Client: This site on pyridoxamine 5'-phosphate oxidase from Pseudomonadota mixes acidic and basic side chains with hydrophobic patches and exposed backbone. How can an antibody Fv satisfy them together?

The target is: MTTLTLHDLAKKMAGIDFTMLQTFADNGEIAGRPMSNNGDVDYDGDSWFFALDSTDMVRELQAEPKVALSFTGSKGLLGKPPLFVFVQGKARLVRDKEVMREHWQKSLERWFEQGIDTPGLVLIHVHAHRIHYWDGEDQGEMRL

The starting Fv is: VH: QVQLQESGPGLVKPSETLSLTCTVSGFSSLFHYIHWVRQAPGKGLEWLGVIYGEDYPYYNTPFTSRLTISVDTSKNQFSLKLSSVTAADTAVYYCARHEGFALDHWGQGTLVTVSS VL: EIVLTQSPDFQSVTPKEKVTITCRASQSIGKILHWYQQKPDQSPKLLIKHANELASGIPSRFSGSGSGTDFTLTINSLEAEDAATYYCQQYQSGVVTFGQGTKLEIK

The predicted pose of the binder on its target:
């Protein structure tokens, strides 16, 4: 068994465009939806997502910050399964426009036509506490 | 070790503002929510409110006009201000850490008496 | 607003007895129901989370059950140190509510 460093795992995660963000709904049920990584390819244990504060997702995060992220890589050649990564973390909501500008990507303007000045825009910051991964026959975890 | 400690004046005059601080250690205030709860002598627990991140306080309905909850994440300090106090606001005031919809760690509490 | 009603308000109990305390919610809250113990002149202490999950360091004589509107805290073999007031708590849509409390005294 080989335990990856965060740096090694981040290299393997390069090219993953979407993650599933899981949150708690009001009744204690688990909710989830896909989130774009905004073209951010250097995973460092933090994930950043833009959303509108009118969404159920944001309301759920305001009530409970505990979250999970699920990343799935591309399937490998000749029967090798994809990389799977499961992140246990906590979210915070950011309205500071300087922080938003640091994470803004031009491609987001198709979703948010007014850019960082879009009414109700919020930035979701997920910080990982534990990361579990499955890479073929290898698996491991790391704590941050 | 997770710790929360309330501090502030023990005596407040009627009509003035009650002001308390909760200092936390052993965890980051940036990613943990803190609740305020009070308990009048001989009575049950009464939830006052919570703060989500730096900009999202949420108050129990009876207190919305009088209560301010804030955080200074650089100091790991949470603040509570309750304006226009009366004798009915005499209570032990607690801060408590949010975890998984529950309050898993509580401060020891501080008694505030509202009296002339 | 969700109201939590505990029963009984007060109970005098004998050591080694099985004790049951109930909490009823005015509407369904799933399993988002927690129990706290408060000894005289002390802060509340988390006992049970999510209806039936024992909190860290809590003796196994404590257990919880229920979902929806009806919840139960059980102490299977009461010890003298369990004399305290017990509160249930719910959390929904950013709002916390406590039950009125159940006081246990040792005979």
């Amino acid at each position: 068994m080989t335990t990856l460093t965060l740096h090694d795992l981040a290299k393997k995660m390069a090219g993953i465009d979407f993650t599933m963000l899981q949150t708690f709904a009001d009744n204690g049920e688990i909710a989830g939806r896909p989130m774009s990584n905004n073209g951010d390819v250097d995973y460092d244990g933090d994930s950043w997502f833009f959303a509108l504060d009118s969404t159920d997702m944001v309301r759920e995060l305001q009530a409970e910050p505990k979250v999970a992220l699920s990343f799935t890589g591309s399937k490998g050649l000749l029967g090798k399964p994809p990389l799977f990564v499961f992140v246990q973390g906590k979210a915070r909501l950011v309205r500071d426009k300087e922080v938003m500008r640091e994470h803004w990507q031009k491609s987001l303007e198709r979703w948010f036509e007014q850019g960082i000045d879009t009414p109700g825009l919020v930035l979701i910051h997920v910080h990982a506490h534990r990361i579990h991964y499955w890479d073929g026959e290898d698996q491991g975890e790391m704590r941050l | 070790q997770v710790q929360l400690q309330e501090s502030g004046p023990g005596l407040v005059k009627p009509s003035e503002t009650l002001s308390l601080t909760c200092t936390v250690s052993g965890f980051s205030s940036l990613f943990h929510y803190i609740h305020w709860v009070r308990q009048a002598p001989g009575k049950g627990l009464e939830w006052l409110g919570v703060i989500y991140g730096e900009d999202y306080p949420y108050y129990n309905t009876p207190f919305t006009s009088r209560l301010t909850i804030s955080v200074d994440t650089s100091k790991n300090q949470f603040s509570l201000k309750l304006s226009s106090v009366t004798a009915a606001d005499t209570a032990v005031y607690y801060c408590a850490r949010h975890e998984g919809f529950a309050l898993d760690h509580w401060g020891q509490g501080t008694l505030v008496t509202v009296s002339s | 607003e969700i109201v939590l009603t505990q029963s009984p308000d007060f109970q005098s109990v004998t050591p080694k007895e099985k004790v049951t305390i109930t909490c009823r919610a005015s509407q369904s809250i799933g399993k988002i129901l927690h129990w706290y113990q408060q000894k005289p002149d002390q802060s509340p202490k988390l006992l049970i989370k999510h209806a039936n999950e024992l909190a860290s360091g809590i003796p196994s004589r404590f257990s919880g059950s229920g979902s929806g509107t009806d919840f139960t805290l059980t102490i299977n073999s009461l010890e003298a140190e369990d004399a305290a007031t017990y509160y249930c708590q719910q959390y929904q849509s950013g709002v916390v509510t406590f039950g009125q409390g159940t006081k246990l005294e040792i005979k």

Consultant: All structures and binding effects discussed here are computed, not measured. Numbering runs sequentially along each chain, not by an antibody scheme.

Client: What about heavy-chain Y33F with F101H?

Consultant: Tyr33 hydrogen-bonds to the target's Leu61 backbone and touches Gln62 and Pro65. Phe101 rests against target Phe24 and Glu64, bonding to the latter through its own backbone. Predicted affinity falls sharply, and no reliable pose emerges. Losing the hydroxyl or the hydrophobic ring could be responsible.

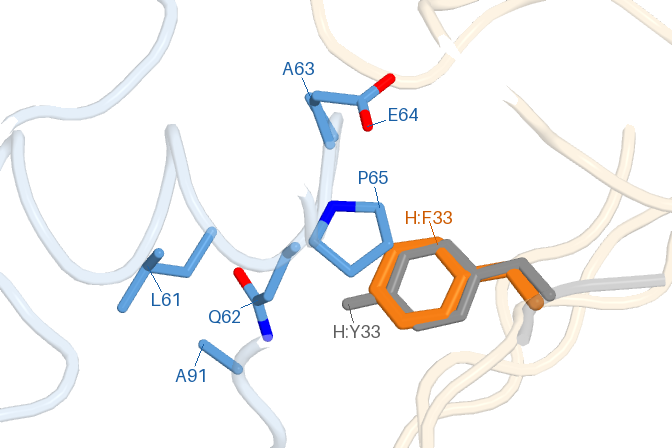
Heavy-chain Y33F is shown with the old side chain gray, the new one orange, and target residues, including Leu61, Gln62 and Pro65, blue. Dashes in these pictures mark polar contacts in a single prediction; the discussion ignores those that don't recur across predictions.

Client: And heavy-chain F31Y?

Consultant: Phe31 lies against target Lys90, Ala91, Arg92, His125 and His127. The predicted effect is strongly negative, with no dependable pose. In this setting, the added hydroxyl may be hard to accommodate. The start remains the running best.

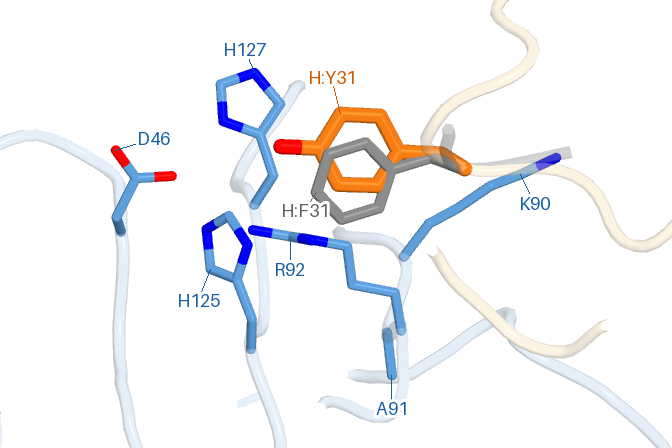
Heavy-chain F31Y is shown near target Lys90, Arg92, His125 and His127.

Client: What does light-chain Y91L do?

Consultant: Tyr91 touches target Ala63 and hydrogen-bonds to its backbone. Predicted affinity rises greatly, making this candidate the running best. Leucine keeps only the packing. Heavy-chain Tyr52 gains packing and a backbone hydrogen bond with target Leu93, and heavy-chain Tyr33 settles against Leu61, although some polar links to target Arg95, Glu64 and Lys66 disappear. The smaller side chain may let the heavy chain seat better.

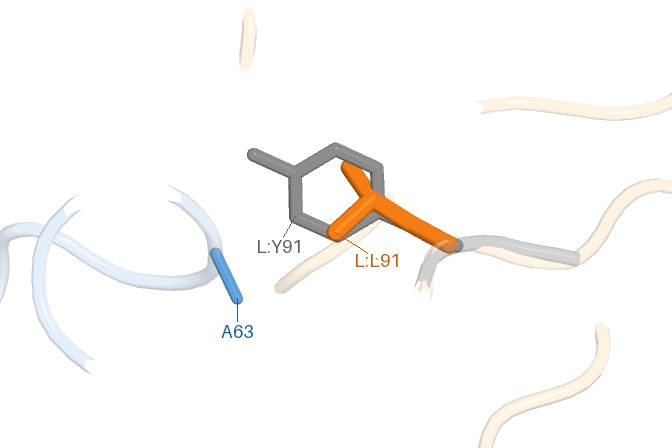
Light-chain Y91L is shown beside target Ala63, with the earlier binder overlaid on the candidate's pose.

Client: How about heavy-chain H32Q?

Consultant: His32 hydrogen-bonds to target Lys90. The predicted effect is negative, so histidine stays. Glutamine only grazes the lysine, perhaps because its flexible chain positions an acceptor less well than a ring does.

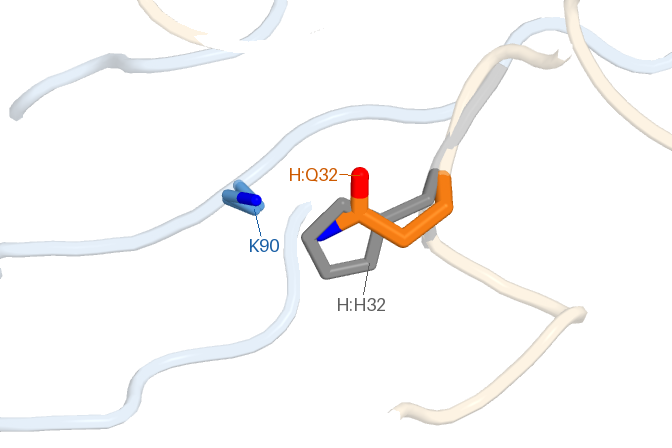
Heavy-chain H32Q is shown beside target Lys90.

Client: And heavy-chain E54R with E99D?

Consultant: Glu54 forms a salt bridge with target Arg92, bonds backbone to backbone with Arg95 and lies near the like-charged Asp96. Glu99 pairs with target Lys90. Predicted affinity falls steeply, leaving no trustworthy pose. Arginine could repel Arg92, and the shorter aspartate could miss Lys90, but this candidate cannot separate the two.

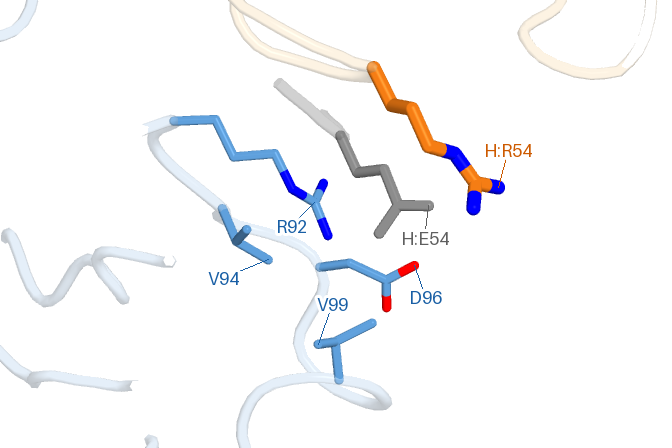
Heavy-chain E54R is shown near target Arg92, Val94 and Asp96.

Client: What happens with heavy-chain G100D?

Consultant: Gly100, in CDR-H3, hydrogen-bonds through its backbone to target Glu64. Predicted affinity rises, and the substitution is kept. Aspartate preserves that bond and adds a salt bridge to target Lys66, which apparently outweighs sitting near the acidic Glu64. Light-chain Ile32 also gains contact with target Asn27.

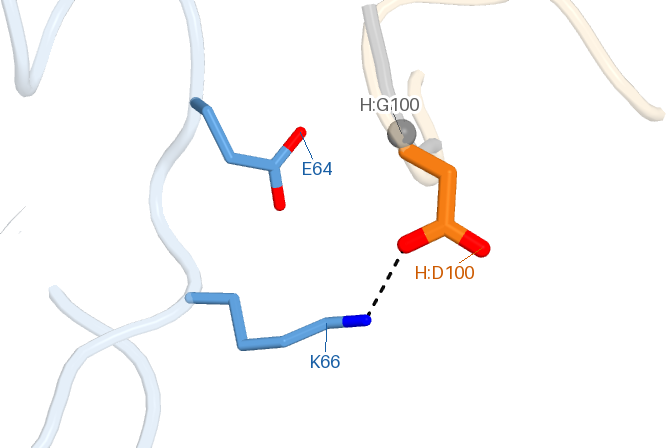
Heavy-chain G100D is shown with target Glu64 and Lys66.

Client: What about heavy-chain F31Y with light-chain V96R?

Consultant: Phe31 still covers the target patch around Lys90 and His127, while Val96 has no steady contact. The predicted effect is positive, and both join the running best. Tyr31 narrows its contacts to packing and a hydrogen bond with target His127, and Arg96 bonds to the target's Gln62 backbone. Heavy-chain Glu54 gains a backbone bond to target Asp96, while light-chain Leu91 leaves Ala63. Since F31Y alone was unfavorable earlier, either Arg96 or the intervening substitutions may accommodate or offset it; neither new residue earns sole credit.

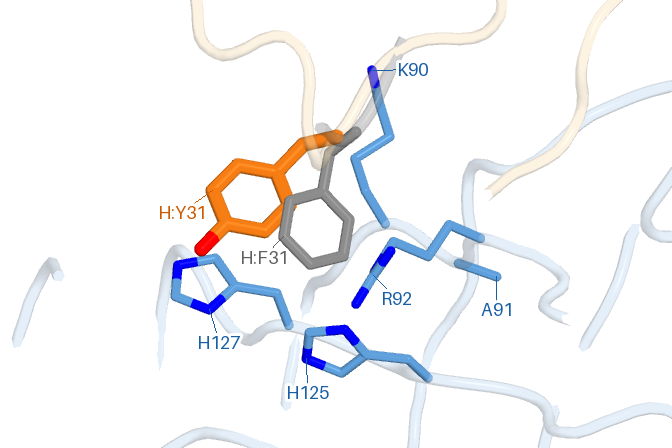
Heavy-chain F31Y is shown with target Lys90, Arg92, His125 and His127.

Client: And heavy-chain Y56N?

Consultant: Tyr56, in CDR-H2, hydrogen-bonds to target Gln62 and lies across Leu93, Arg95 and Val122. There is a large fall in predicted affinity. Asparagine still touches Leu93 and Arg95, and bonds to the latter, but loses Gln62 and Val122. Heavy-chain His98 picks up target Pro65. Those gains seemingly cannot replace tyrosine's reach and broad surface.

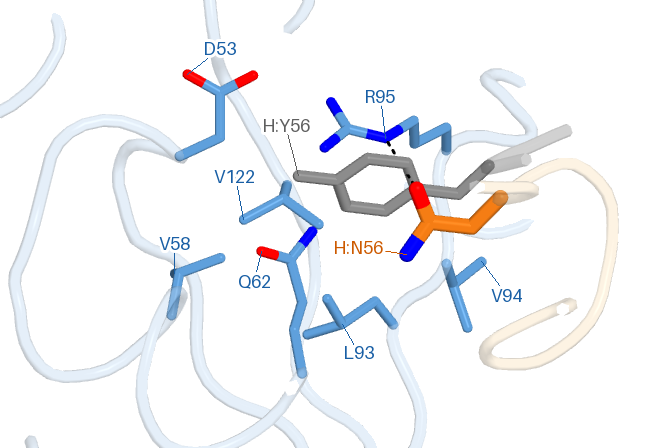
Heavy-chain Y56N is shown among target Gln62, Leu93, Arg95 and Val122.

Client: How does heavy-chain H98L fare?

Consultant: His98 hydrogen-bonds to the target's Ala63 backbone. The predicted effect is strongly negative. Leucine cannot make that bond and merely brushes Ala63 and Pro65. Heavy-chain Gly53 and Glu54 also lose their backbone bonds to target Leu93, Arg95 and Asp96. Heavy-chain Asp55 bonds to the last two instead, but close to Asp96's negative charge. The disturbance appears to spread between loops.

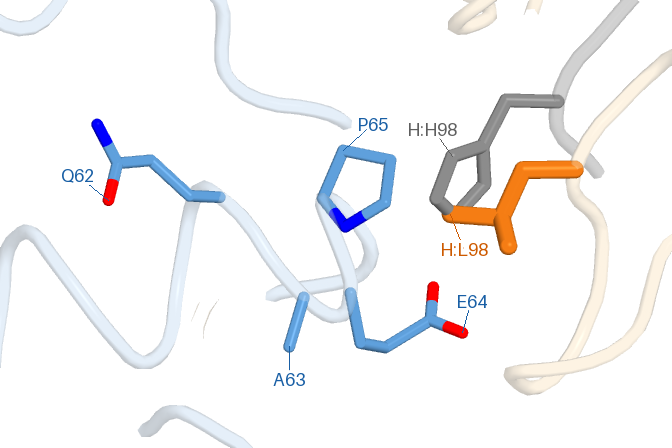
Heavy-chain H98L is shown near target Ala63 and Pro65.

Client: What of heavy-chain Y31R with Y56Q?

Consultant: Tyr31 engages target His127, and Tyr56 spans target Gln62, Leu93, Arg95 and Val122. Predicted affinity falls heavily, without a reliable pose. Replacing two rings with flexible polar chains probably sacrifices packing, though each one's share is unknown.

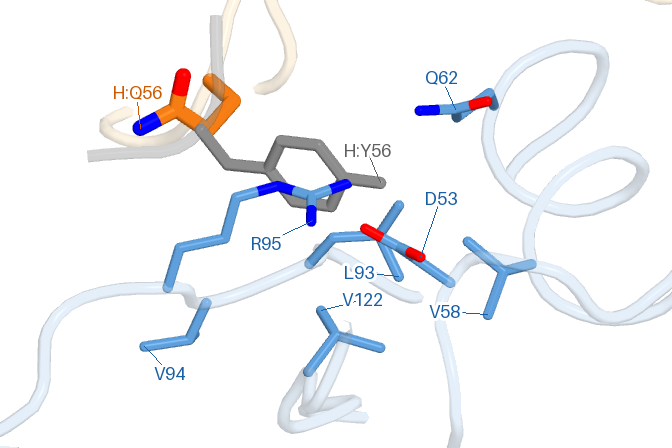
Heavy-chain Y56Q is shown among target Gln62, Leu93, Arg95 and Val122.

Client: And heavy-chain E54R alone?

Consultant: Glu54 pairs with target Arg92, and its backbone bonds to those of Arg95 and Asp96. The predicted effect is severely negative, and the pose is uncertain. This substitution is thus damaging by itself, plausibly because it turns attraction to Arg92 into repulsion.

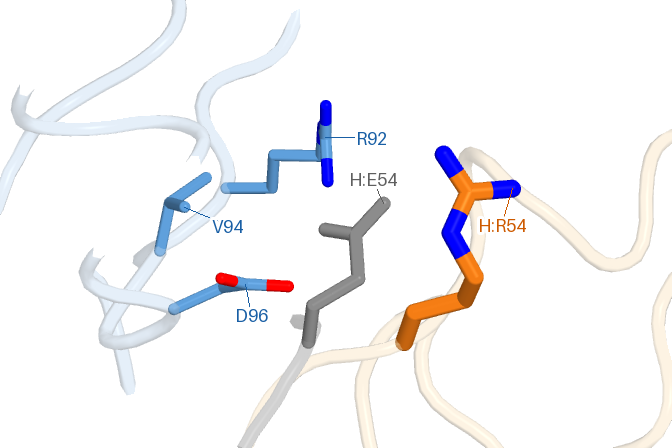
Heavy-chain E54R is shown with target Arg92, Val94 and Asp96.

Client: What about heavy-chain H32Y with D100R?

Consultant: His32 bonds to target Lys90, and Asp100 pairs with target Lys66. Predicted affinity falls far, with no credible pose to inspect. Arginine may repel Lys66, and tyrosine may be too bulky near Lys90; either could suffice.

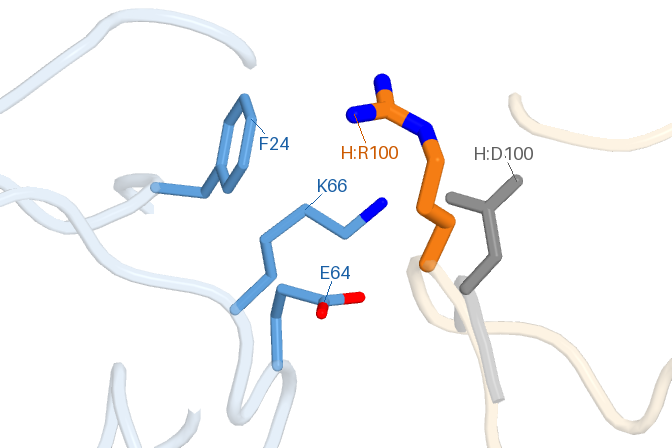
Heavy-chain D100R is shown near target Phe24, Glu64 and Lys66.

Client: How about heavy-chain Y33H?

Consultant: Tyr33 bonds to the target's Leu61 backbone and nestles against Leu61, Gln62 and Pro65. The predicted effect is large and negative, and no pose is convincing. Histidine is aromatic and polar, but probably too short to make the same bond.

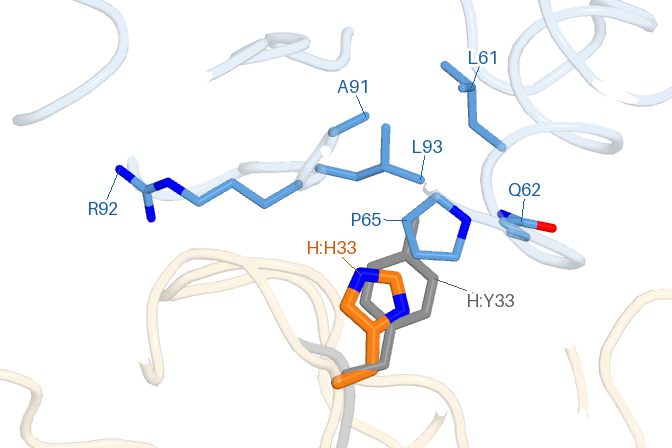
Heavy-chain Y33H is overlaid on the earlier design's pose, near target Leu61, Gln62 and Pro65.

Client: And heavy-chain Y33S?

Consultant: The same tyrosine contacts with target Leu61, Gln62 and Pro65 are involved. Predicted affinity again falls sharply, with no settled pose. Serine offers a hydroxyl without the ring, suggesting that this position needs tyrosine's combination of reach, packing and hydrogen bonding.

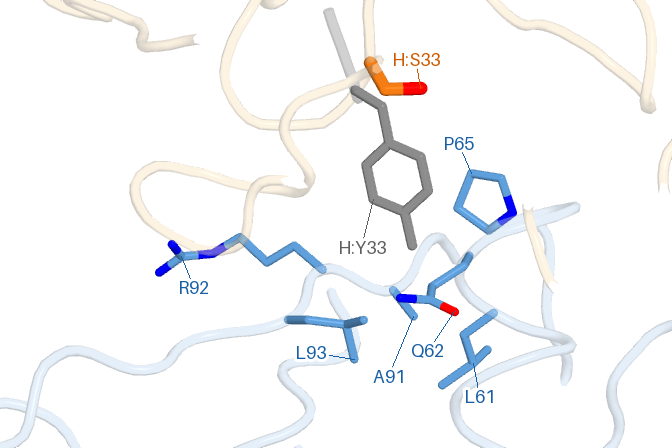
Heavy-chain Y33S is shown near target Leu61, Gln62 and Pro65.

Client: Which candidate is best overall?

Consultant: The one carrying heavy-chain F31Y and G100D with light-chain Y91L and V96R. Its predicted affinity is far above the start's, and its interface is modelled with confidence.

Its sequence is: VH: QVQLQESGPGLVKPSETLSLTCTVSGFSSLYHYIHWVRQAPGKGLEWLGVIYGEDYPYYNTPFTSRLTISVDTSKNQFSLKLSSVTAADTAVYYCARHEDFALDHWGQGTLVTVSS VL: EIVLTQSPDFQSVTPKEKVTITCRASQSIGKILHWYQQKPDQSPKLLIKHANELASGIPSRFSGSGSGTDFTLTINSLEAEDAATYYCQQLQSGVRTFGQGTKLEIK

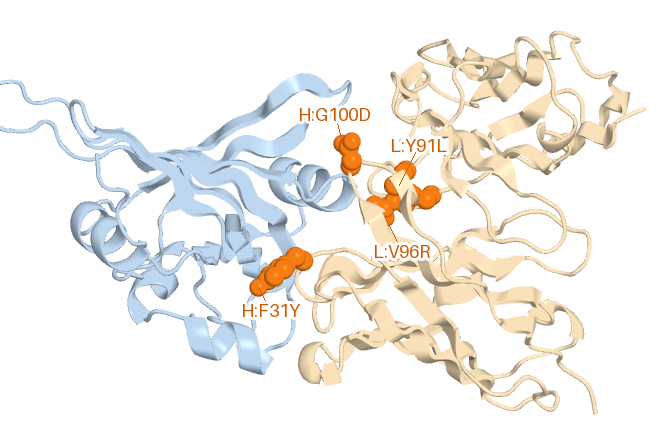
The final complex shows the target in pale blue and the binder in pale orange, with side chains that differ from the start as orange spheres.

Client: So what does this target want?

Consultant: On the heavy chain, the predictions favor tyrosines at 33 and 56, packing and hydrogen-bonding around target Leu61, Gln62 and Leu93. They favor histidines at 32 and 98, for target Lys90 and the Ala63 backbone, and acids at 54, 99 and 100, facing target Arg92, Lys90 and Lys66. Heavy-chain Phe101 covers target Phe24, though neither it nor Glu99 is varied alone.

On the light chain, they prefer leucine to tyrosine at 91, and support Arg96 only as a pair with heavy-chain Tyr31. They disfavor placing positive charges opposite the target's basic residues, shortening heavy-chain Tyr33 or Tyr56, and disturbing CDR-H2's backbone pairing along target Leu93 to Asp96.